The target is a class I SAM-dependent methyltransferase from Cyanophyceae, or possibly one domain of that enzyme. The binder is a helical minibinder of 85 residues.

Target sequence: MAKIIIHEVIKTVSTIAEIPQTQALSIYNADIDDAFYQVLHQRNLYICSTFSPEFKPGSEMRPRVFCQDLENLTFADETFDIVITEDIFEHVRNHQQGFKEVHRILKPGSYHIFTVPCNFDRETIVRVDTSGKEDIHLLPPEYHGDKIRGKILAYRTFGIDIFDLLKNIGFVTKIDFSNYLDRKNGIFDSYVFCSKKV

Starting binder: SFKERFIEIANEVIGDDSLKELLDNFLDFVDAVEKGLVKDIKPDEINSSNVPVFIDFLKENTDLSLKEIAKLMKHLIKVFKEINQ

This is the structural model for those sequences.
């Protein structure tokens, strides 16, 4: 993820640690206590979040760490130059609404950088049908490890149709075949999405 | 050239009838880009990052279904992963 941010968005530095504090880049990361947090948490324009049922959405749980629901972000329109979501959107119940919210809070011409488990050799596999009053598991429940929250339900495995979804929301997307490392000793095709708000 | 390397690697990693289908479609895309017929991409931008542009090209210029395009993407990605090493 850092490599694509450097090459496609910033283009003036070779590492994320070299991003000067004086560049007015507003960065939102929808995860906490990760590699981005360790490097960027002291920047005035870096904000990160997690979801917690114990906190009101939009509240500051600790300095520059917020409670947020991606389906209804409390940020103003056109606030950020970069939004980062690493392996988040497979866990967002209404992912289409979540992508629309990310699009809304991005400045024009700015970027959503993200990863999701995906297979471009097929269409999206819907694991949980959320269209009715009660959720229906169409497949055996699948949980992914989250370093902070433990196991989290996956609603879908994204497929090739993700590109039409992103385009219809208003993104032009590039992908990067970054170093694929098995996070859970499973086999996943790993891609970094660089979606530009148009 | 990039075309020659792509053909070489595709022959190495694809061992069935999918090879011809991939090469026919991808080289048509490359030729269209070189002729300036594909919007928002230059010949030196034909790489793994612009795979979504190729997906759009297939949708606009062929009768391939989304499932057929996905099968091509499986092979294309395999070739690009080898090229990128």
């Amino acid at each position: 993820m850092a490599k694509i941010i450097i090459h496609e968005v910033i283009k003036t530095v070779s590492t994320i640690a070299e991003i000067p504090q004086t560049q007015a880049l507003s960065i939102y990361n929808a995860d906490i206590d990760d590699a981005f947090y360790q490097v960027l948490h002291q920047r005035n324009l870096y904000i990160c979040s997690t979801f917690s049922p114990e906190f009101k959405p939009g509240s500051e749980m600790r300095p520059r760490v917020f409670c947020q629901d991606l389906e209804n972000l409390t940020f103003a329109d056109e606030t950020f130059d970069i939004v980062i979501t690493e392996d988040i959107f497979e866990h967002v119940r209404n992912h289409q609404q979540g992508f629309k919210e990310v699009h809304r809070i991005l400045k024009p011409g700015s970027y959503h950088i993200f990863t999701v488990p995906c297979n471009f050799d097929r269409e999206t596999i819907v694991r949980v049908d959320t269209s009715g009053k009660e959720d229906i598991h169409l497949l055996p429940p699948e949980y992914h490890g989250d370093k902070i929250r433990g196991k989290i339900l996956a609603y879908r495995t994204f497929g090739i149709d993700i590109f039409d979804l992103l385009k219809n929301i208003g993104f032009v997307t590039k992908i990067d075949f970054s170093n694929y490392l098995d996070r859970k000793n499973g086999i996943f095709d790993s891609y970094v999405f660089c979606s530009k708000k148009v | 050239s990039f075309k020659e390397r792509f053909i070489e690697i595709a022959n190495e990693v694809i061992g069935d009838d999918s090879l011809k289908e991939l090469l026919d479609n991808f080289l048509d895309f490359v030729d269209a880009v070189e002729k300036g017929l594909v919007k928002d991409i230059k010949p030196d931008e034909i790489n793994s990052s612009n795979v979504p542009v190729f997906i759009d090209f297939l949708k606009e210029n062929t009768d391939l279904s989304l499932k057929e395009i996905a099968k091509l993407m499986k092979h294309l990605i395999k070739v690009f992963k080898e090229i990128n090493q």

The site on the target spans a helical stretch (I160, D161, F163, D164, K167), strand residues (T173 to F177, Y191) and loops (F120 to E123, N179, R183, D189). The binder faces it with helices 3 and 4 and the loop before helix 3.

All structures and binding outcomes here are predicted by computation, and none has been measured. Each trial is compared with the current lead, which at first is the starting binder.

Trial 1. What does F80L do in helix 4?

Result: Computed binding goes down. Leucine still meets target F177, as phenylalanine did, but the smaller side chain probably covers that ring less well. The starting binder remains the current lead.

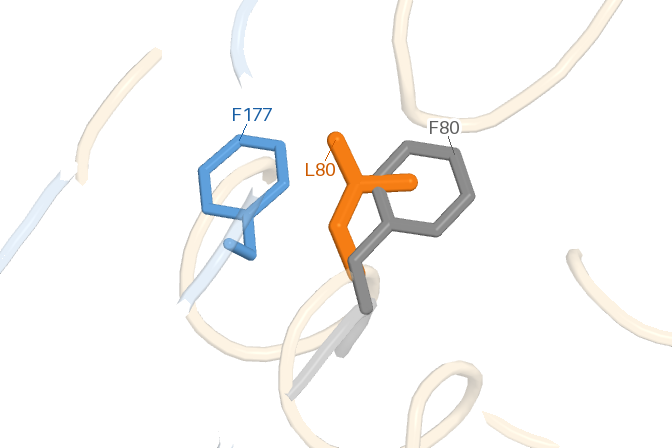
F80L beside target F177, with the old side chain in gray, the new one in orange and target residues in blue. Here and below, any dashes link polar atoms that lie close in one sampled model; the text counts only contacts that most of the models share.

Trial 2. How does the binder respond to K59E+K67M+I77L?

Result: Computed binding falls sharply, and no reliable placement on the target emerges. In the current lead, K59 forms a salt bridge with target D164, K67 grazes target E123, and I77 sits among target F120, F177 and Y191. Glutamate at 59 would set acid against acid, a plausible cause, though the three effects cannot be separated.

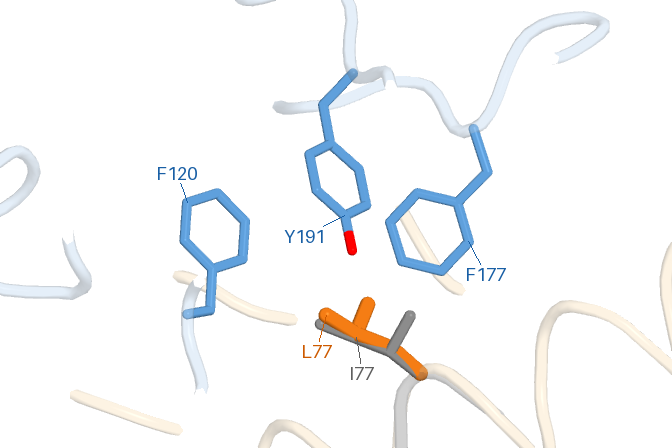
I77L with target F120, F177 and Y191, overlaid on the earlier pose.

Trial 3. What comes of A70S+M73Q+I77F, all in helix 4?

Result: There is a large drop in computed binding, and the pose becomes uncertain. Binder A70 and M73 both rest against target I160, so serine and glutamine would bring polar groups to a nonpolar contact. Phenylalanine at 77 might also crowd the target's aromatic rings. Any of these could contribute.

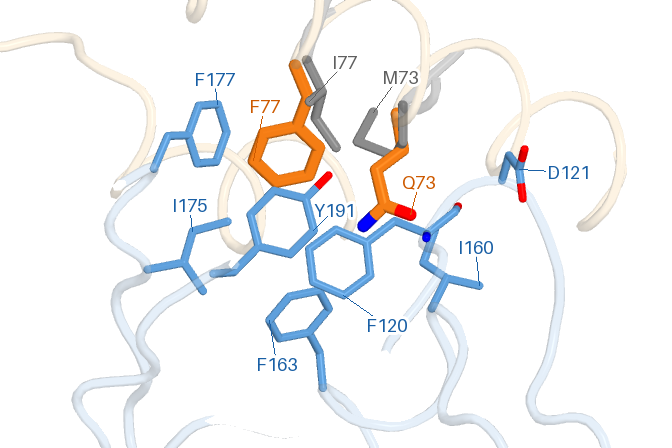
I77F and M73Q near target F120, I160, F177 and Y191, overlaid on the earlier pose.

Trial 4. How does P52A+A70L+N84D fare?

Result: Computed binding goes far down, with no dependable model of the complex. Binder P52 lay against target F163, A70 against target D121 and I160, and N84 only brushed target F177. Leucine may need more room than position 70 offers, but this trial does not isolate it.

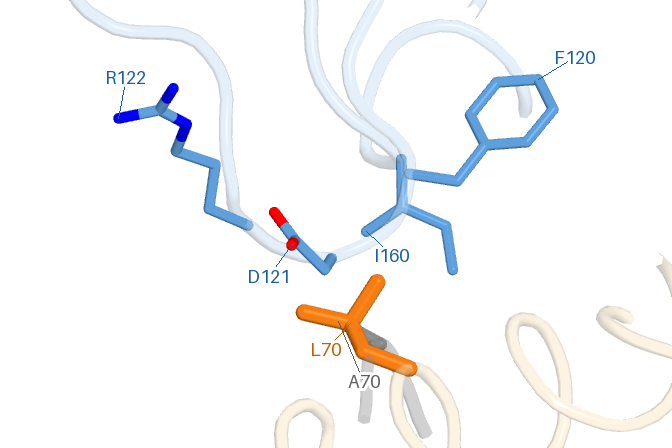
A70L with target F120, D121, R122 and I160.

Trial 5. What is the effect of I55K+A70M+K81N?

Result: The variant loses heavily in computed binding, and its position on the target is unresolved. Lysine at 55 would place a charge where isoleucine covered target I160 and F163. Methionine lengthens the side chain at 70, while asparagine at 81 cannot keep the salt bridge to target D189. The blame cannot be divided among them.

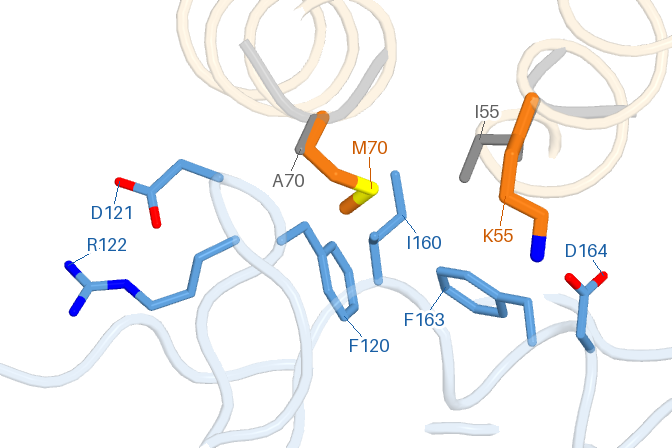
A70M and I55K near target D121, I160, F163 and D164, overlaid on the earlier pose.

Trial 6. What happens with I55L+D56F+K81P?

Result: Computed binding drops steeply, and the model cannot settle on a pose. Leucine reshapes the contact with target I160 and F163. Removing binder D56 ends a close approach to the like-charged target D164, but also a salt bridge with target K167. Proline at 81 gives up the pairing with target D189 and could distort helix 4. No single cause stands out.

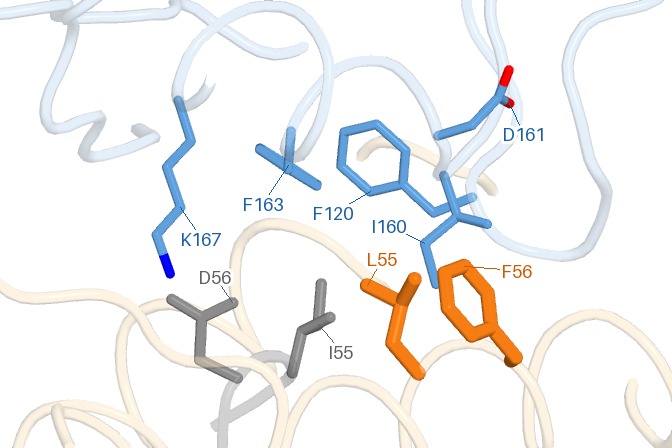
D56F and I55L near target I160, F163 and K167, overlaid on the earlier pose.

Trial 7. Where does V51W, in helix 3, take the design?

Result: Down goes computed binding. Valine touched target I175, whereas tryptophan also reaches target F120, F163 and F177, and binder L66 picks up target D161. The wider contact does not explain the loss, although so large a ring may fit awkwardly.

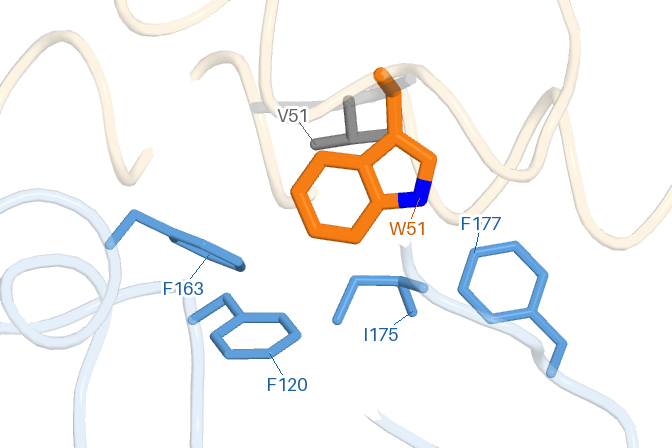
V51W among target F120, F163, I175 and F177.

Trial 8. What does A70I do?

Result: It lowers computed binding by a wide margin. Isoleucine keeps alanine's contacts with target D121 and I160 and adds target R122, but binder L66 loses its hold on target I160. This suggests that the branched side chain props helix 4 away from the surface.

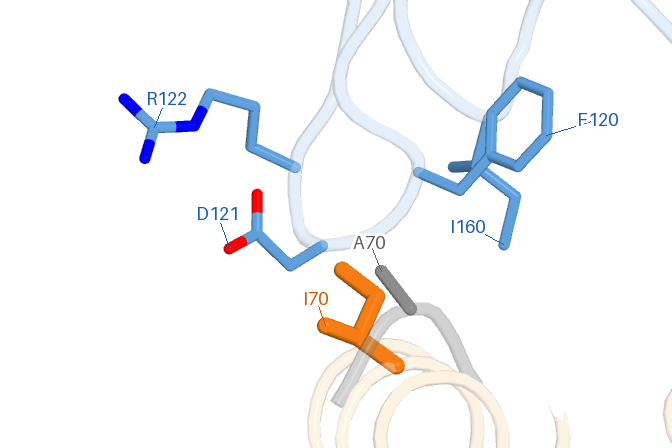
A70I with target F120, D121, R122 and I160.

Trial 9. How is S49L+V51F+L66K received?

Result: Computed binding is much lower, and no trustworthy pose is found. Binder S49 made a backbone-to-backbone hydrogen bond with target I175, which leucine could in principle keep. Phenylalanine adds bulk at 51, and lysine replaces a leucine that lay against target E123 and I160. Crowding or lost nonpolar contact could be responsible.

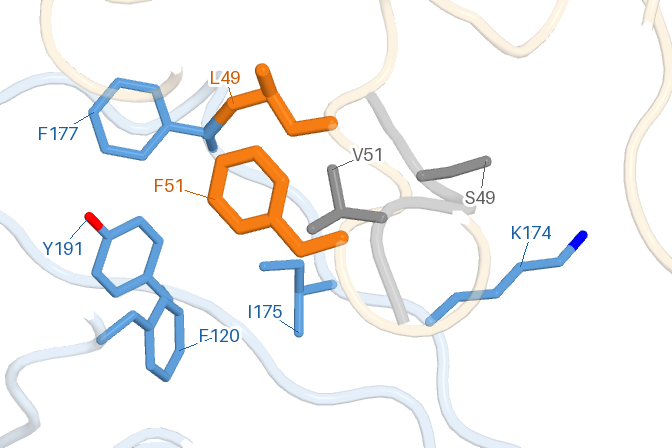
S49L and V51F near target F120, K174, I175, F177 and Y191.

Trial 10. What follows from S48A, in the loop before helix 3?

Result: Computed binding declines. Both residues touch target F177, so the contacts offer no explanation. The serine hydroxyl may help the loop hold its shape.

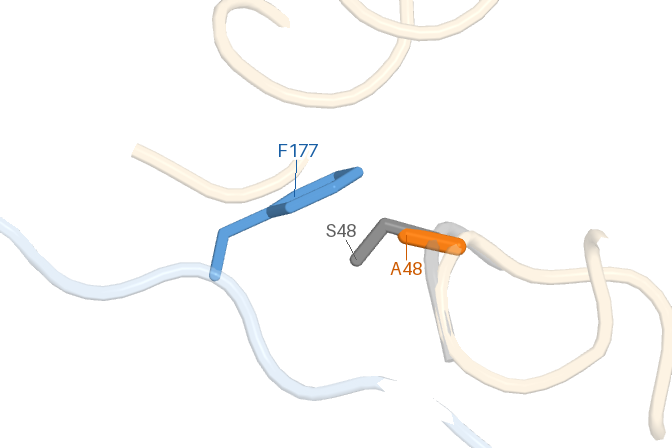
S48A beside target F177.

Trial 11. What does A70E change?

Result: This substitution alone sends computed binding far down and leaves the pose in doubt. Glutamate would bring both length and negative charge to the spot where alanine meets target D121 and I160. Crowding and repulsion from that aspartate are both plausible.

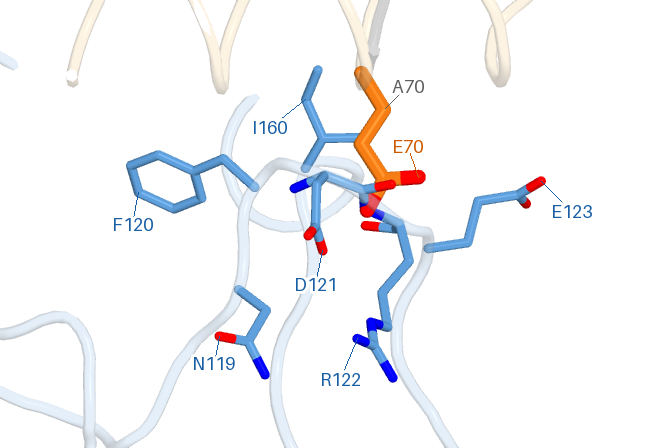
A70E near target D121, R122, E123 and I160, overlaid on the earlier pose.

Trial 12. How does S49H+I55T+D56G turn out?

Result: Computed binding takes a large fall despite several new contacts. Histidine keeps the backbone bond to target I175, adds another hydrogen bond to that backbone, and touches target K174 and D176. Threonine still meets target I160 and F163, but glycine loses the salt bridge to target K167, which binder E60 takes over. Binder P52 and K59 also gain contact with target T173 and D164, respectively. A more polar residue at 55 and a helix-loosening glycine may outweigh these gains, though neither is tested alone.

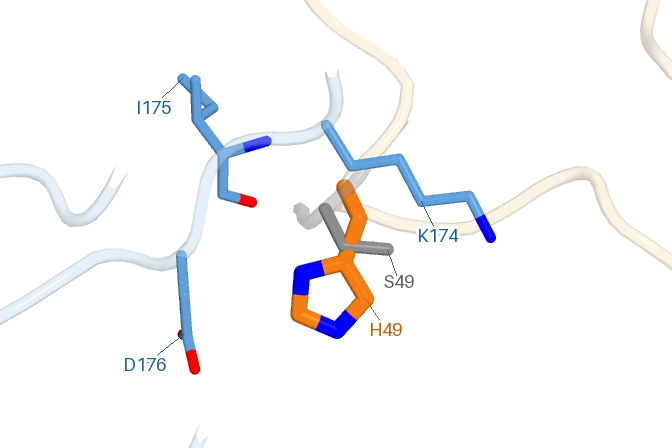
S49H with target K174, I175 and D176.

Trial 13. What about the loop substitution N50W?

Result: Computed binding goes down steeply, with no credible pose. Asparagine made only glancing contact with target K174, which hardly accounts for so large a change. Tryptophan may disturb the loop that pairs with the target strand.

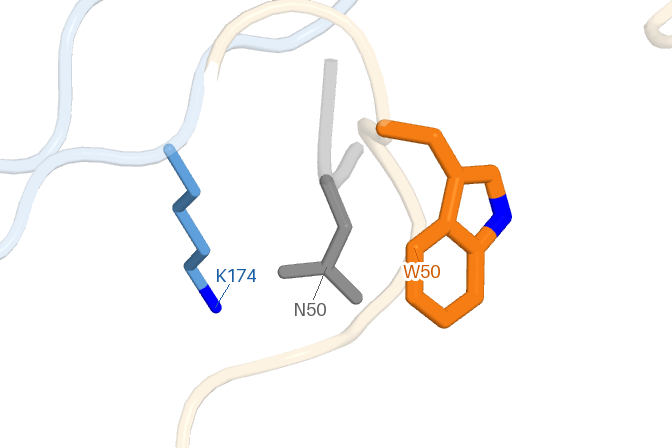
N50W beside target K174.

Trial 14. What does V51I do?

Result: Computed binding goes up, and this variant becomes the current lead. Isoleucine keeps valine's contact with target I175 and extends to target F177. One extra carbon seems to fill the space while preserving the branched shape, without the bulk of tryptophan.

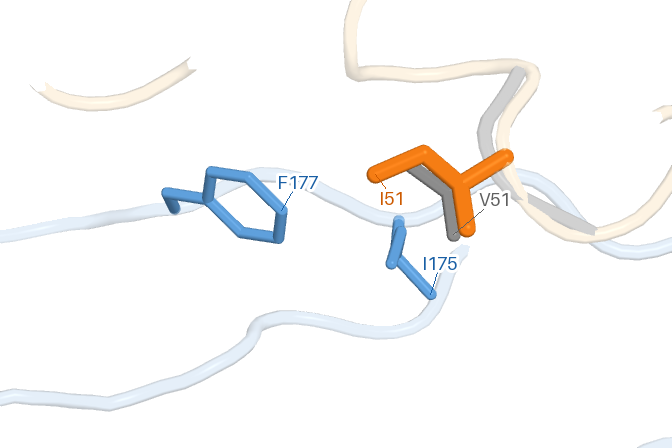
V51I with target I175 and F177.

Trial 15. What is the effect of F26Y, in helix 2?

Result: Computed binding stays about level. Neither ring has a lasting contact with the target, which fits the lack of change, although binder M73 now touches target F120. The substitution is not carried forward.

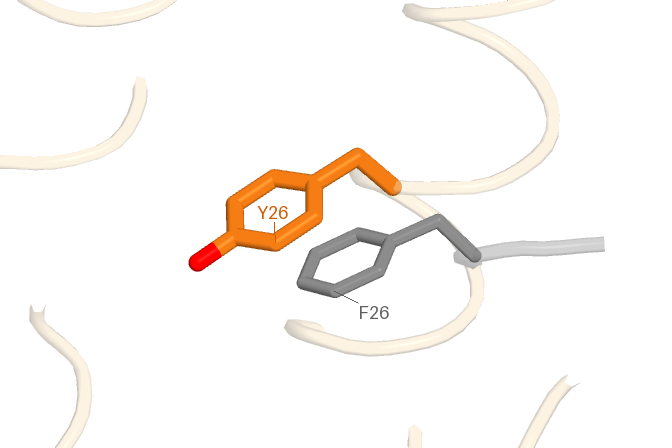
F26Y, with no target residue near enough to be drawn.

Trial 16. How does A70L fare by itself in the current lead?

Result: A large loss of computed binding follows, and the complex cannot be modelled with confidence. Leucine alone is therefore enough to upset the place where alanine meets target D121 and I160. Together with the isoleucine and glutamate results, this points to a tight space.

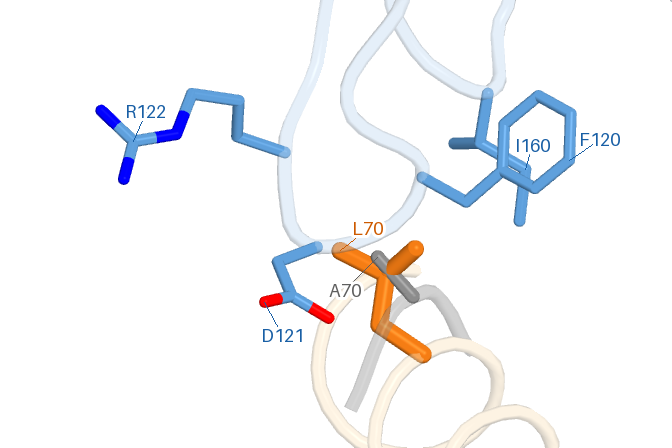
A70L with target F120, D121, R122 and I160.

Trial 17. What happens with S49D?

Result: Computed binding goes down. The backbone bond to target I175 survives and binder K81 gains contact with target N179, but the new aspartate lies close to target D176. Repulsion between the two acids is the likely cost.

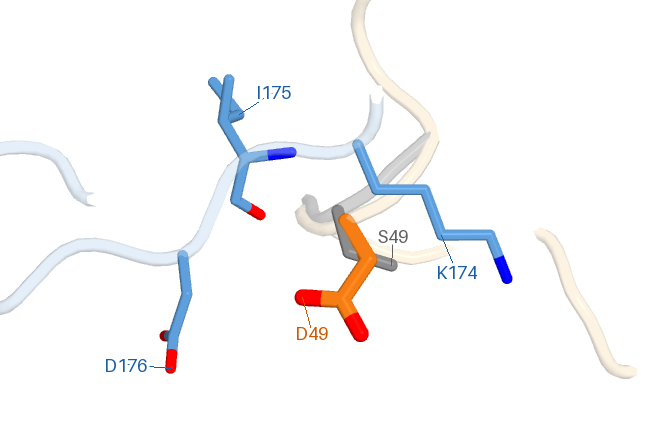
S49D with target K174, I175 and D176.

Trial 18. What comes of E4D+N25L+S49R?

Result: Computed binding rises, and all three substitutions enter the current lead. Arginine keeps the backbone bond to target I175, lies along target K174 and D176, and forms a salt bridge with D176. Binder L66 also gains target D161, and A70 gains target R122. Positions 4 and 25, in helices 1 and 2, make no sustained target contact before or after. The new charge pair would fit the aspartate result, but the gain belongs to the three substitutions together.

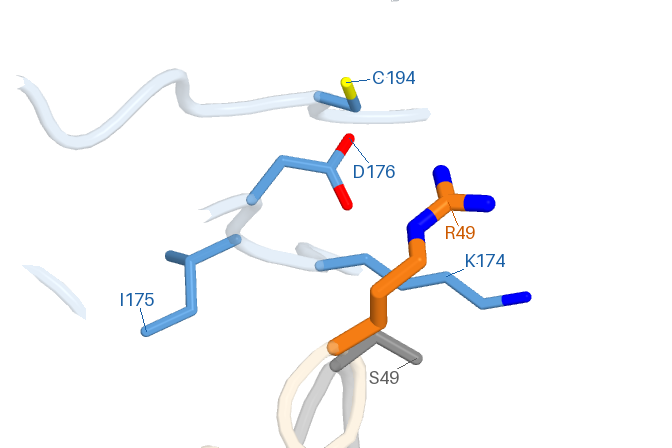
S49R with target K174, I175, D176 and C194.

The best design overall is E4D+N25L+S49R+V51I, with higher computed binding than the starting binder and a confidently predicted interface. In that model, binder E82 and Q85 also reach target R183, through a salt bridge and a hydrogen bond respectively, while F80 and K81 no longer figure among the contacts with target F177.

Final binder: SFKDRFIEIANEVIGDDSLKELLDLFLDFVDAVEKGLVKDIKPDEINSRNIPVFIDFLKENTDLSLKEIAKLMKHLIKVFKEINQ

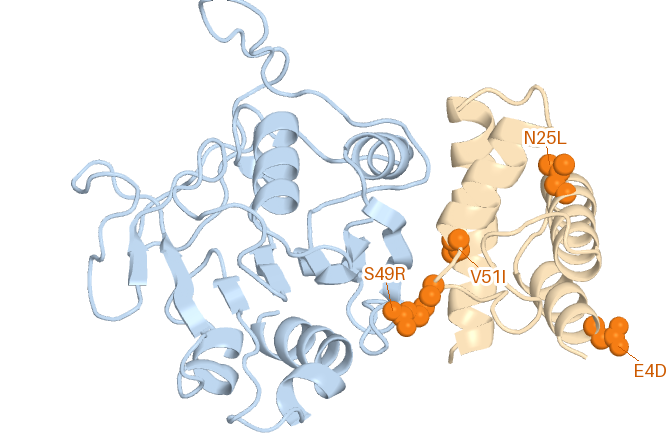
The whole final complex, with the target in pale blue, the binder in pale orange and the side chains that differ from the start as orange spheres.

For this target, the predictions favor a closely fitted nonpolar core. Binder I51 covers target I175 and F177, with isoleucine preferred over valine and tryptophan. Alanine is favored at 70, against target D121 and I160, where each larger residue tested alone brings a large predicted loss. Binder P52, I55, L66, M73 and I77 complete the contact with target I160, F163 and the aromatic group of F120, F177 and Y191. They are reasonable to keep, though they were changed only in combinations. Phenylalanine is favored over leucine at 80.

Around that core, the predictions favor an intact loop and complementary charges. That means keeping binder S48 and N50 and the backbone bond from position 49 to target I175. The best model pairs binder R49 with target D176, K59 with target D164, D56 with target K167 and K81 with target D189. They disfavor an acid at 49 or 70, tryptophan at 50 or 51, and bulk that adds contacts at the expense of fit.